# Fitting an antibody Fv to a bacterial BolA family regulator

The surface this Fv covered on its target, a bacterial BolA family transcriptional regulator, combined a histidine-rich patch, an adjoining strand, and a helix bearing both arginines and small hydrophobic side chains. All structures and binding outcomes here were computed, not measured.

Target: MTQAPSAQQLQTRLQEKLHPQALEVLDESHQHHGHAGANGTGFGSHFRVRITAQVFAGKSAVARHRLVYDALQDFMEQGLHALAIEAKTPQA

Starting Fv: VH: QVQLVQSGAEVKKPGASVKVSCKAFGYTFTKYDIHWVRQAPGQGLEWVGWIDAEDGMTKYAQKFQGRVTMTRDTSISTAYMELSRLRSDDTAVYYCARSNPGSPFPSMDVWGQGTMVTVSS VL: DIQMTQSPSSVSASVGDRVTIACRASQDNDLLVNWYQQRPGKAPQLLIYANELLQSGVPSRFSGSGSGTDFTLTINSLQPEDFATYYCQQYQISPITFGGGTKLEIK

Binder residues carry H: or L: for the heavy or light chain, and target residues have no prefix. Numbering is sequential along each chain. Each variant was made from the running best, initially the starting Fv.

## The histidine patch and light-chain contacts

The first variant paired H:D52S with L:L32G. In CDR-H2, H:D52 had hydrogen-bonded to H46 and H81, while L:L32 in CDR-L1 lay against A61 and H65. The variant was predicted to perform far worse than the running best. No reliable pose emerged, but both replacements shortened side chains, plausibly sacrificing polar anchoring and hydrophobic cover.

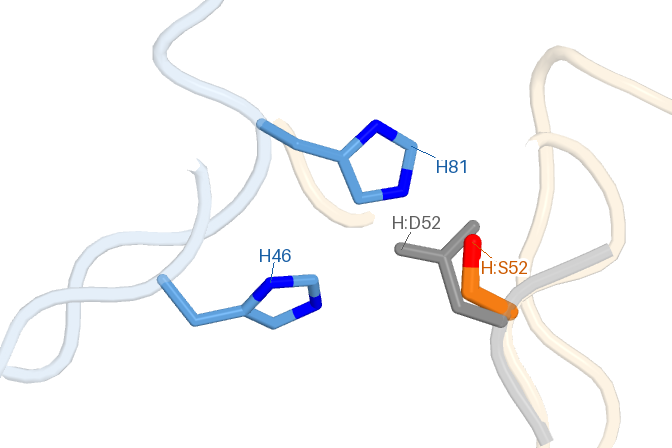
H:D52S overlaid on the earlier pose, with the old side chain gray, the new one orange, and target H46 and H81 blue. Each close-up shows one of several predicted models, with close polar atoms joined by dashes; the discussion ignores those that don't recur across predictions.

H:G102L and H:S103R changed CDR-H3, where the glycine backbone had hydrogen-bonded to Y69 and H81 and the serine grazed Y69. Introducing them left predicted binding about the same, and they were not kept. Leucine rested against L80, H81 and A82, perhaps offsetting the lost hydrogen bonds, while arginine only brushed Y69.

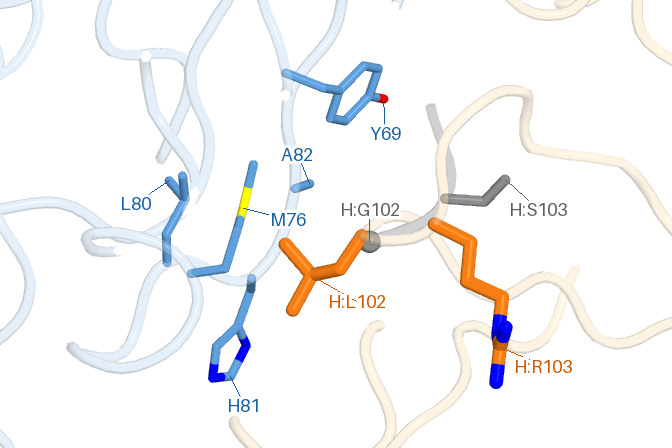
H:G102L and H:S103R near Y69, L80, H81 and A82.

L:N29D altered a CDR-L1 residue skimming E86 and K88, and L:E52D shortened a CDR-L2 contact with V62. The predicted change in binding was a large decrease. Without a dependable pose, repulsion from E86 and lost reach toward V62 remained guesses.

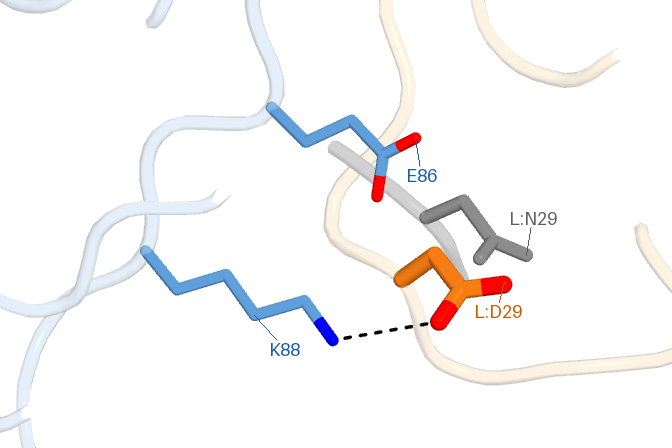
L:N29D beside E86 and K88.

## The helix face and its surroundings

H:E54Y replaced a hydrogen-bond partner of H81, and H:P104E a proline resting on Y69. This variant performed better in the prediction and became the running best. Tyrosine packed against H81, and glutamate kept the Y69 contact while forming a salt bridge with R66. These gains apparently outweighed the nearby negative charge of D70 and hydrogen bonds lost from L:D28 and L:D30.

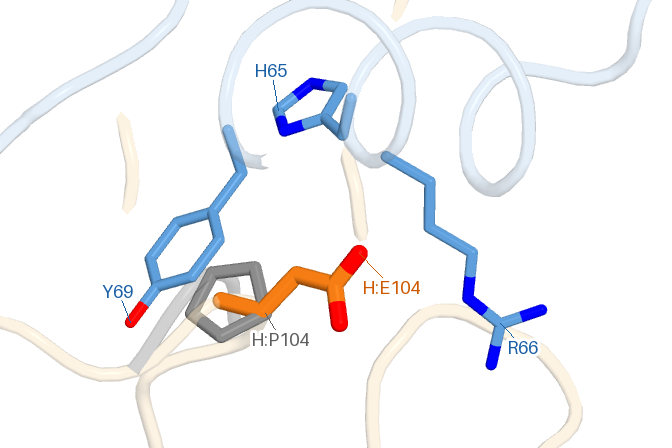
H:P104E with H65, R66 and Y69.

H:S99A changed a CDR-H3 residue with no stable target contact, and L:L53F a CDR-L2 residue just reaching R66. Introducing them raised predicted binding, and both were carried forward. Phenylalanine covered V62, while alanine stayed uninvolved. Elsewhere, H:D55 gained a hydrogen bond to S45 and H:M57 met E28. Burying V62 probably helped, though an indirect effect of alanine remained possible.

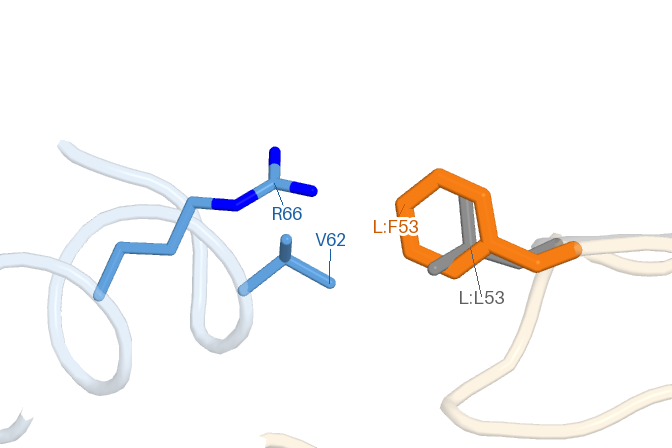
L:L53F near V62 and R66.

H:F105D replaced a ring lying across V62, H65 and R66, while L:D30S removed the salt-bridge partner of R64. The computed effect was a steep drop in binding. The complex could not be placed confidently, but putting a charge against valine and giving up an ion pair could both have been costly.

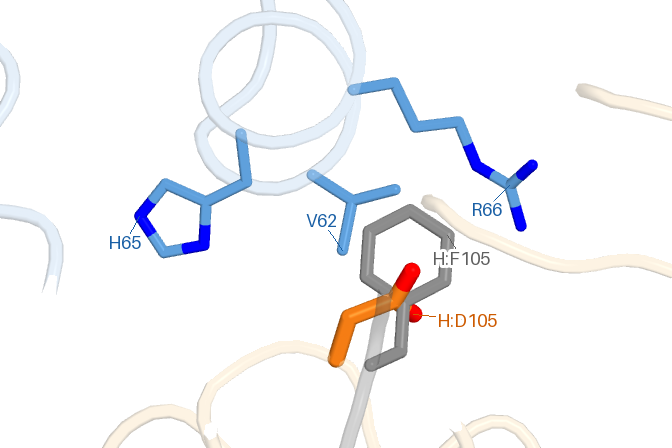
H:F105D with V62, H65 and R66.

H:E104L removed the acid paired with R66, and L:L32K replaced a leucine touching A61, V62 and H65. The modelled variant fared far worse than the running best and had no trustworthy pose. Both replacements made the binder more positive, which probably suited this arginine-bearing helix poorly.

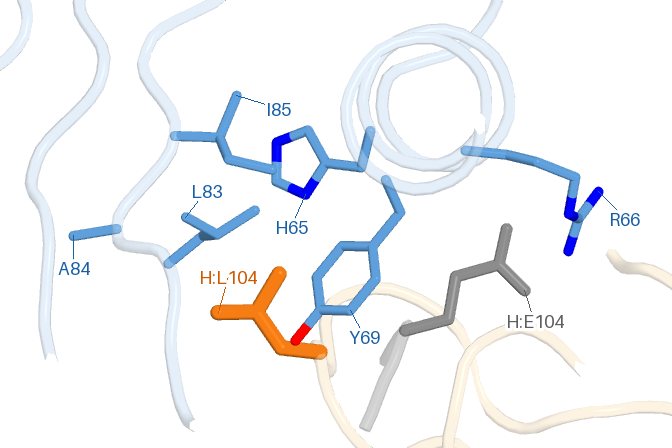
H:E104L near H65, R66 and Y69.

H:D55S came with H:E104V. The aspartate had contacted H32 and S45, and the glutamate H65, R66 and Y69. Introducing the pair sharply lowered predicted binding. Serine merely grazed T41, and valine still touched R66 and Y69 but made no salt bridge, suggesting that packing could not replace the polar contacts.

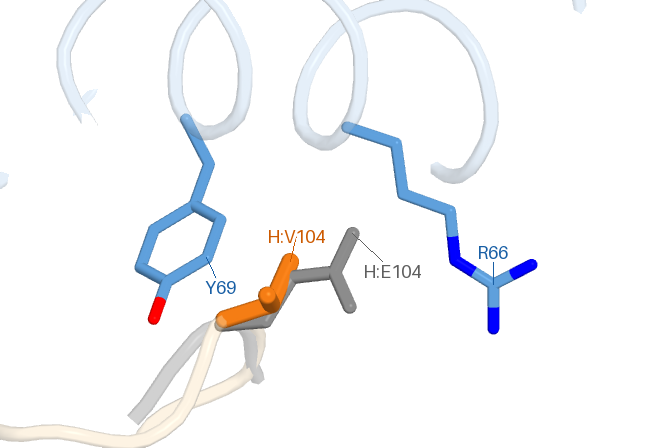
H:E104V beside R66 and Y69.

H:E104V was next combined with L:Q92D in CDR-L3, where glutamine had hydrogen-bonded to the I85 backbone and, through its own backbone, to R48. The prediction was a large decrease in binding, with no settled pose. Besides the missing R66 partner, aspartate may have been too short for I85, and it lacked glutamine's hydrogen-bond donor.

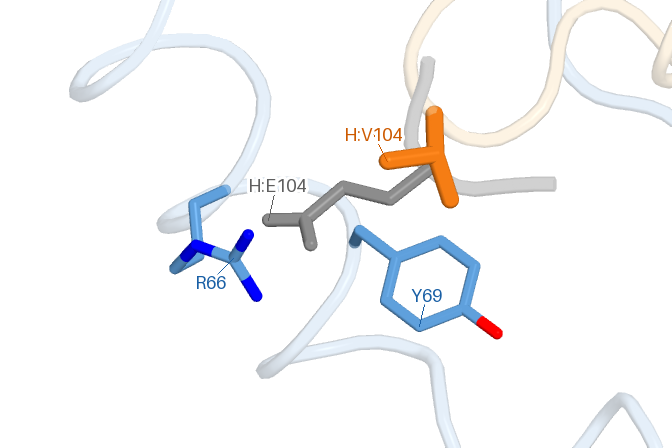
H:E104V with target residues R66 and Y69.

H:G102F and H:F105E replaced the glycine bonded to Y69 and H81 and the ring covering V62, H65 and R66. Predicted performance fell far below the running best, and the geometry was uncertain. Since leucine had been tolerated at H:102 in an earlier pairing, the charge beside V62 was the likelier culprit, though phenylalanine might also have crowded the loop.

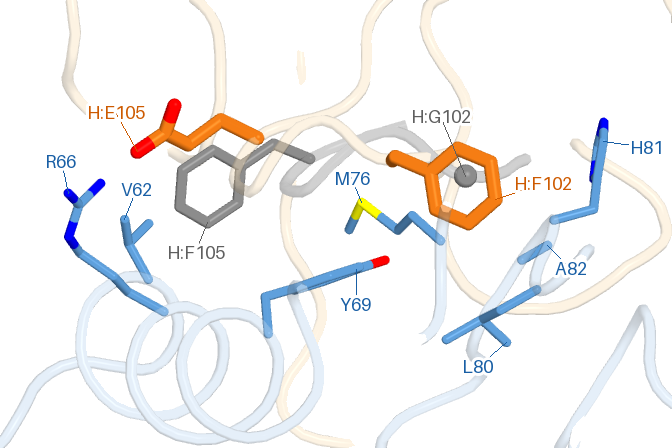
H:G102F and H:F105E amid V62, R66, Y69 and H81.

H:E104V then accompanied L:F53L, changing the partners of R66 and V62 respectively. Together they greatly lowered computed binding. Valine lay against H65 and Y69, while leucine made no lasting contact. The loss of both the salt bridge and the aromatic cover was a likely explanation.

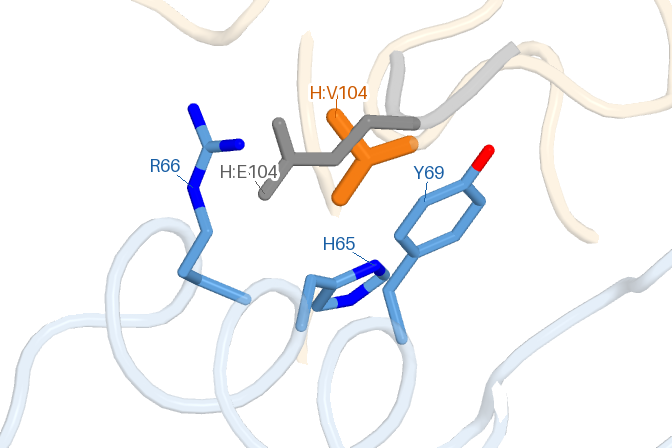
H:E104V alongside H65, R66 and Y69.

## The strand around E86

H:D33I changed a CDR-H1 residue that by then had no steady contact, and L:I93M a CDR-L3 residue against E86. The predicted change was an increase in binding, making this the running best. Isoleucine remained out of contact and methionine still touched E86, so the direct contacts did not explain the gain. Elsewhere, L:D30 regained its hydrogen bond to the A87 backbone, and H:M57 left E28.

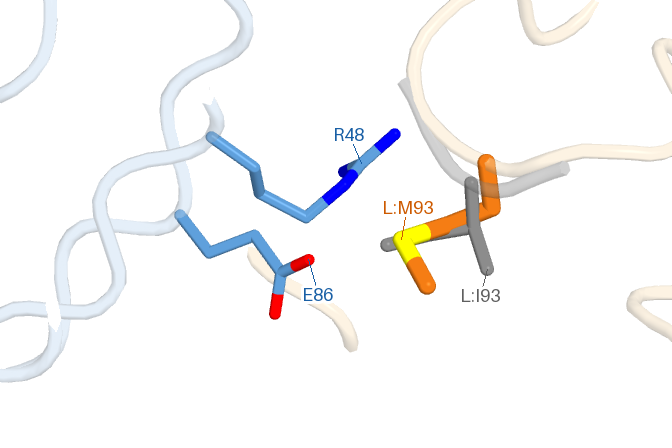
L:I93M near R48 and E86.

## Around H46, H81 and V62

H:Y54L replaced the ring against H81, and L:A50V enlarged a residue scarcely reaching V62. The variant was predicted to bind far more weakly than the running best. Both new side chains packed against those partners, but H:D52 lost its packing with H81 and L:D30 its hold on A87. The altered shapes may have disturbed neighbouring contacts.

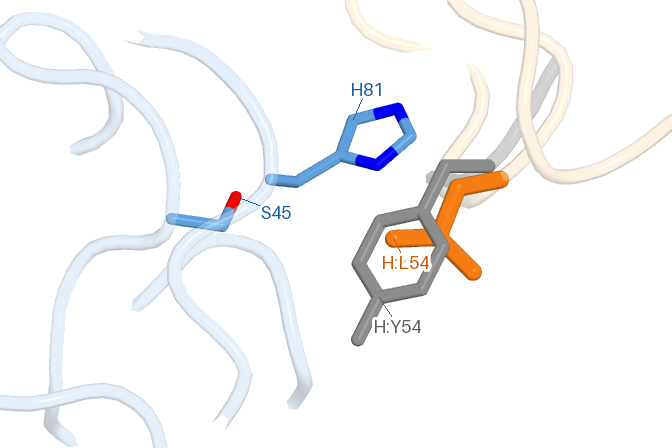
H:Y54L beside S45 and H81.

H:Y54F removed the hydroxyl from that same ring, and H:F105L replaced the ring against V62 and R66. Introducing them cut predicted binding sharply. H:F54 kept H81, but H:L105 reached only V62, and the L:D30 hydrogen bond to A87 disappeared. Lost aromatic contact with R66 was a plausible cause, although the hydroxyl may also have mattered.

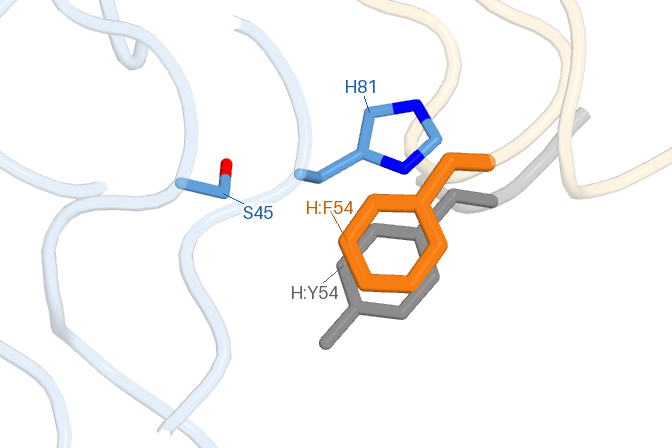
H:Y54F beside S45 and H81.

H:D52T altered the hydrogen-bond partner of H46 and H81, while H:P101S replaced a proline that touched H81 and A82 and bonded backbone to backbone with L83. The computed result was a large decrease in binding. The pose shifted, leaving threonine without steady contact and serine skimming G42, F43 and G44. The original pair may have held the heavy chain in register.

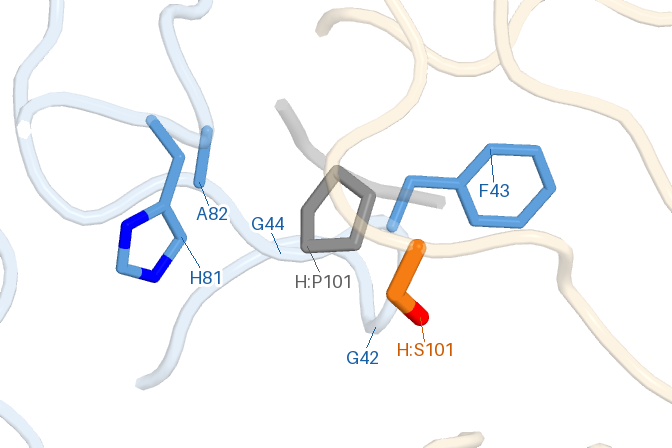
H:P101S with G42, F43, G44, H81 and A82.

H:M57Y changed a CDR-H2 contact with H46, and H:F105M the contact with V62 and R66. This variant performed far worse than the running best in the prediction. No convincing pose was found; tyrosine may have been too bulky, or methionine a poor substitute for a flat ring.

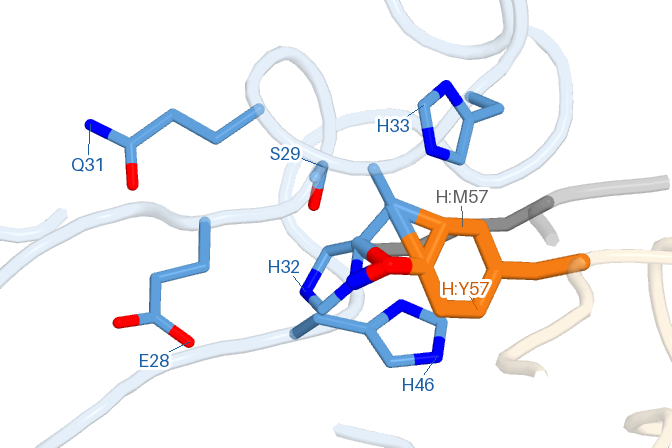
H:M57Y near E28, Q31, H32 and H46.

## What this surface wants from a binder

The best design overall carried H:D33I, H:E54Y, H:S99A, H:P104E, L:L53F and L:I93M. It was predicted to bind far better than the start, with moderate confidence in the modelled interface.

Final Fv: VH: QVQLVQSGAEVKKPGASVKVSCKAFGYTFTKYIIHWVRQAPGQGLEWVGWIDAYDGMTKYAQKFQGRVTMTRDTSISTAYMELSRLRSDDTAVYYCARANPGSEFPSMDVWGQGTMVTVSS VL: DIQMTQSPSSVSASVGDRVTIACRASQDNDLLVNWYQQRPGKAPQLLIYANEFLQSGVPSRFSGSGSGTDFTLTINSLQPEDFATYYCQQYQMSPITFGGGTKLEIK

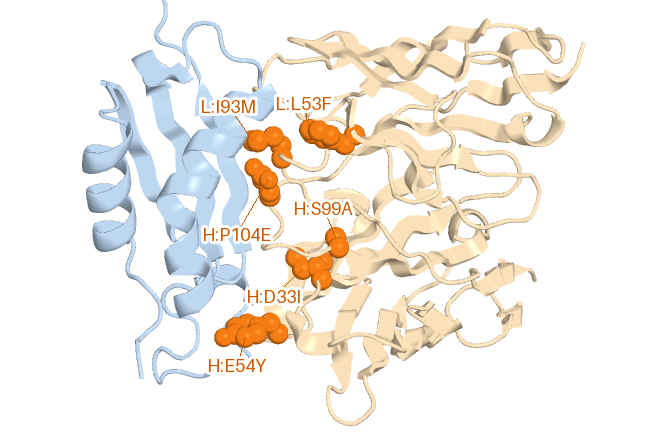
The final complex, with the target pale blue, the binder pale orange and the changed side chains as orange spheres.

Because replacements came in pairs, preferences at single positions remained inferences. On the helix, the predictions favored acids at H:104 and L:30 facing R66 and R64, with hydrophobic cover around V62 from H:F105, L:L32 and L:F53. At the histidine patch, they favored a hydrogen-bonding aspartate at H:52, tyrosine at H:54, and the backbone contacts of H:P101 and H:G102. Along the strand, glutamine at L:92 supplied a hydrogen bond to I85.

The changes to avoid, on these predictions, were trading H:E104 for a hydrophobic residue, removing the ring at H:105, putting glycine or lysine at L:32, and replacing H:D52 with a small hydroxyl side chain.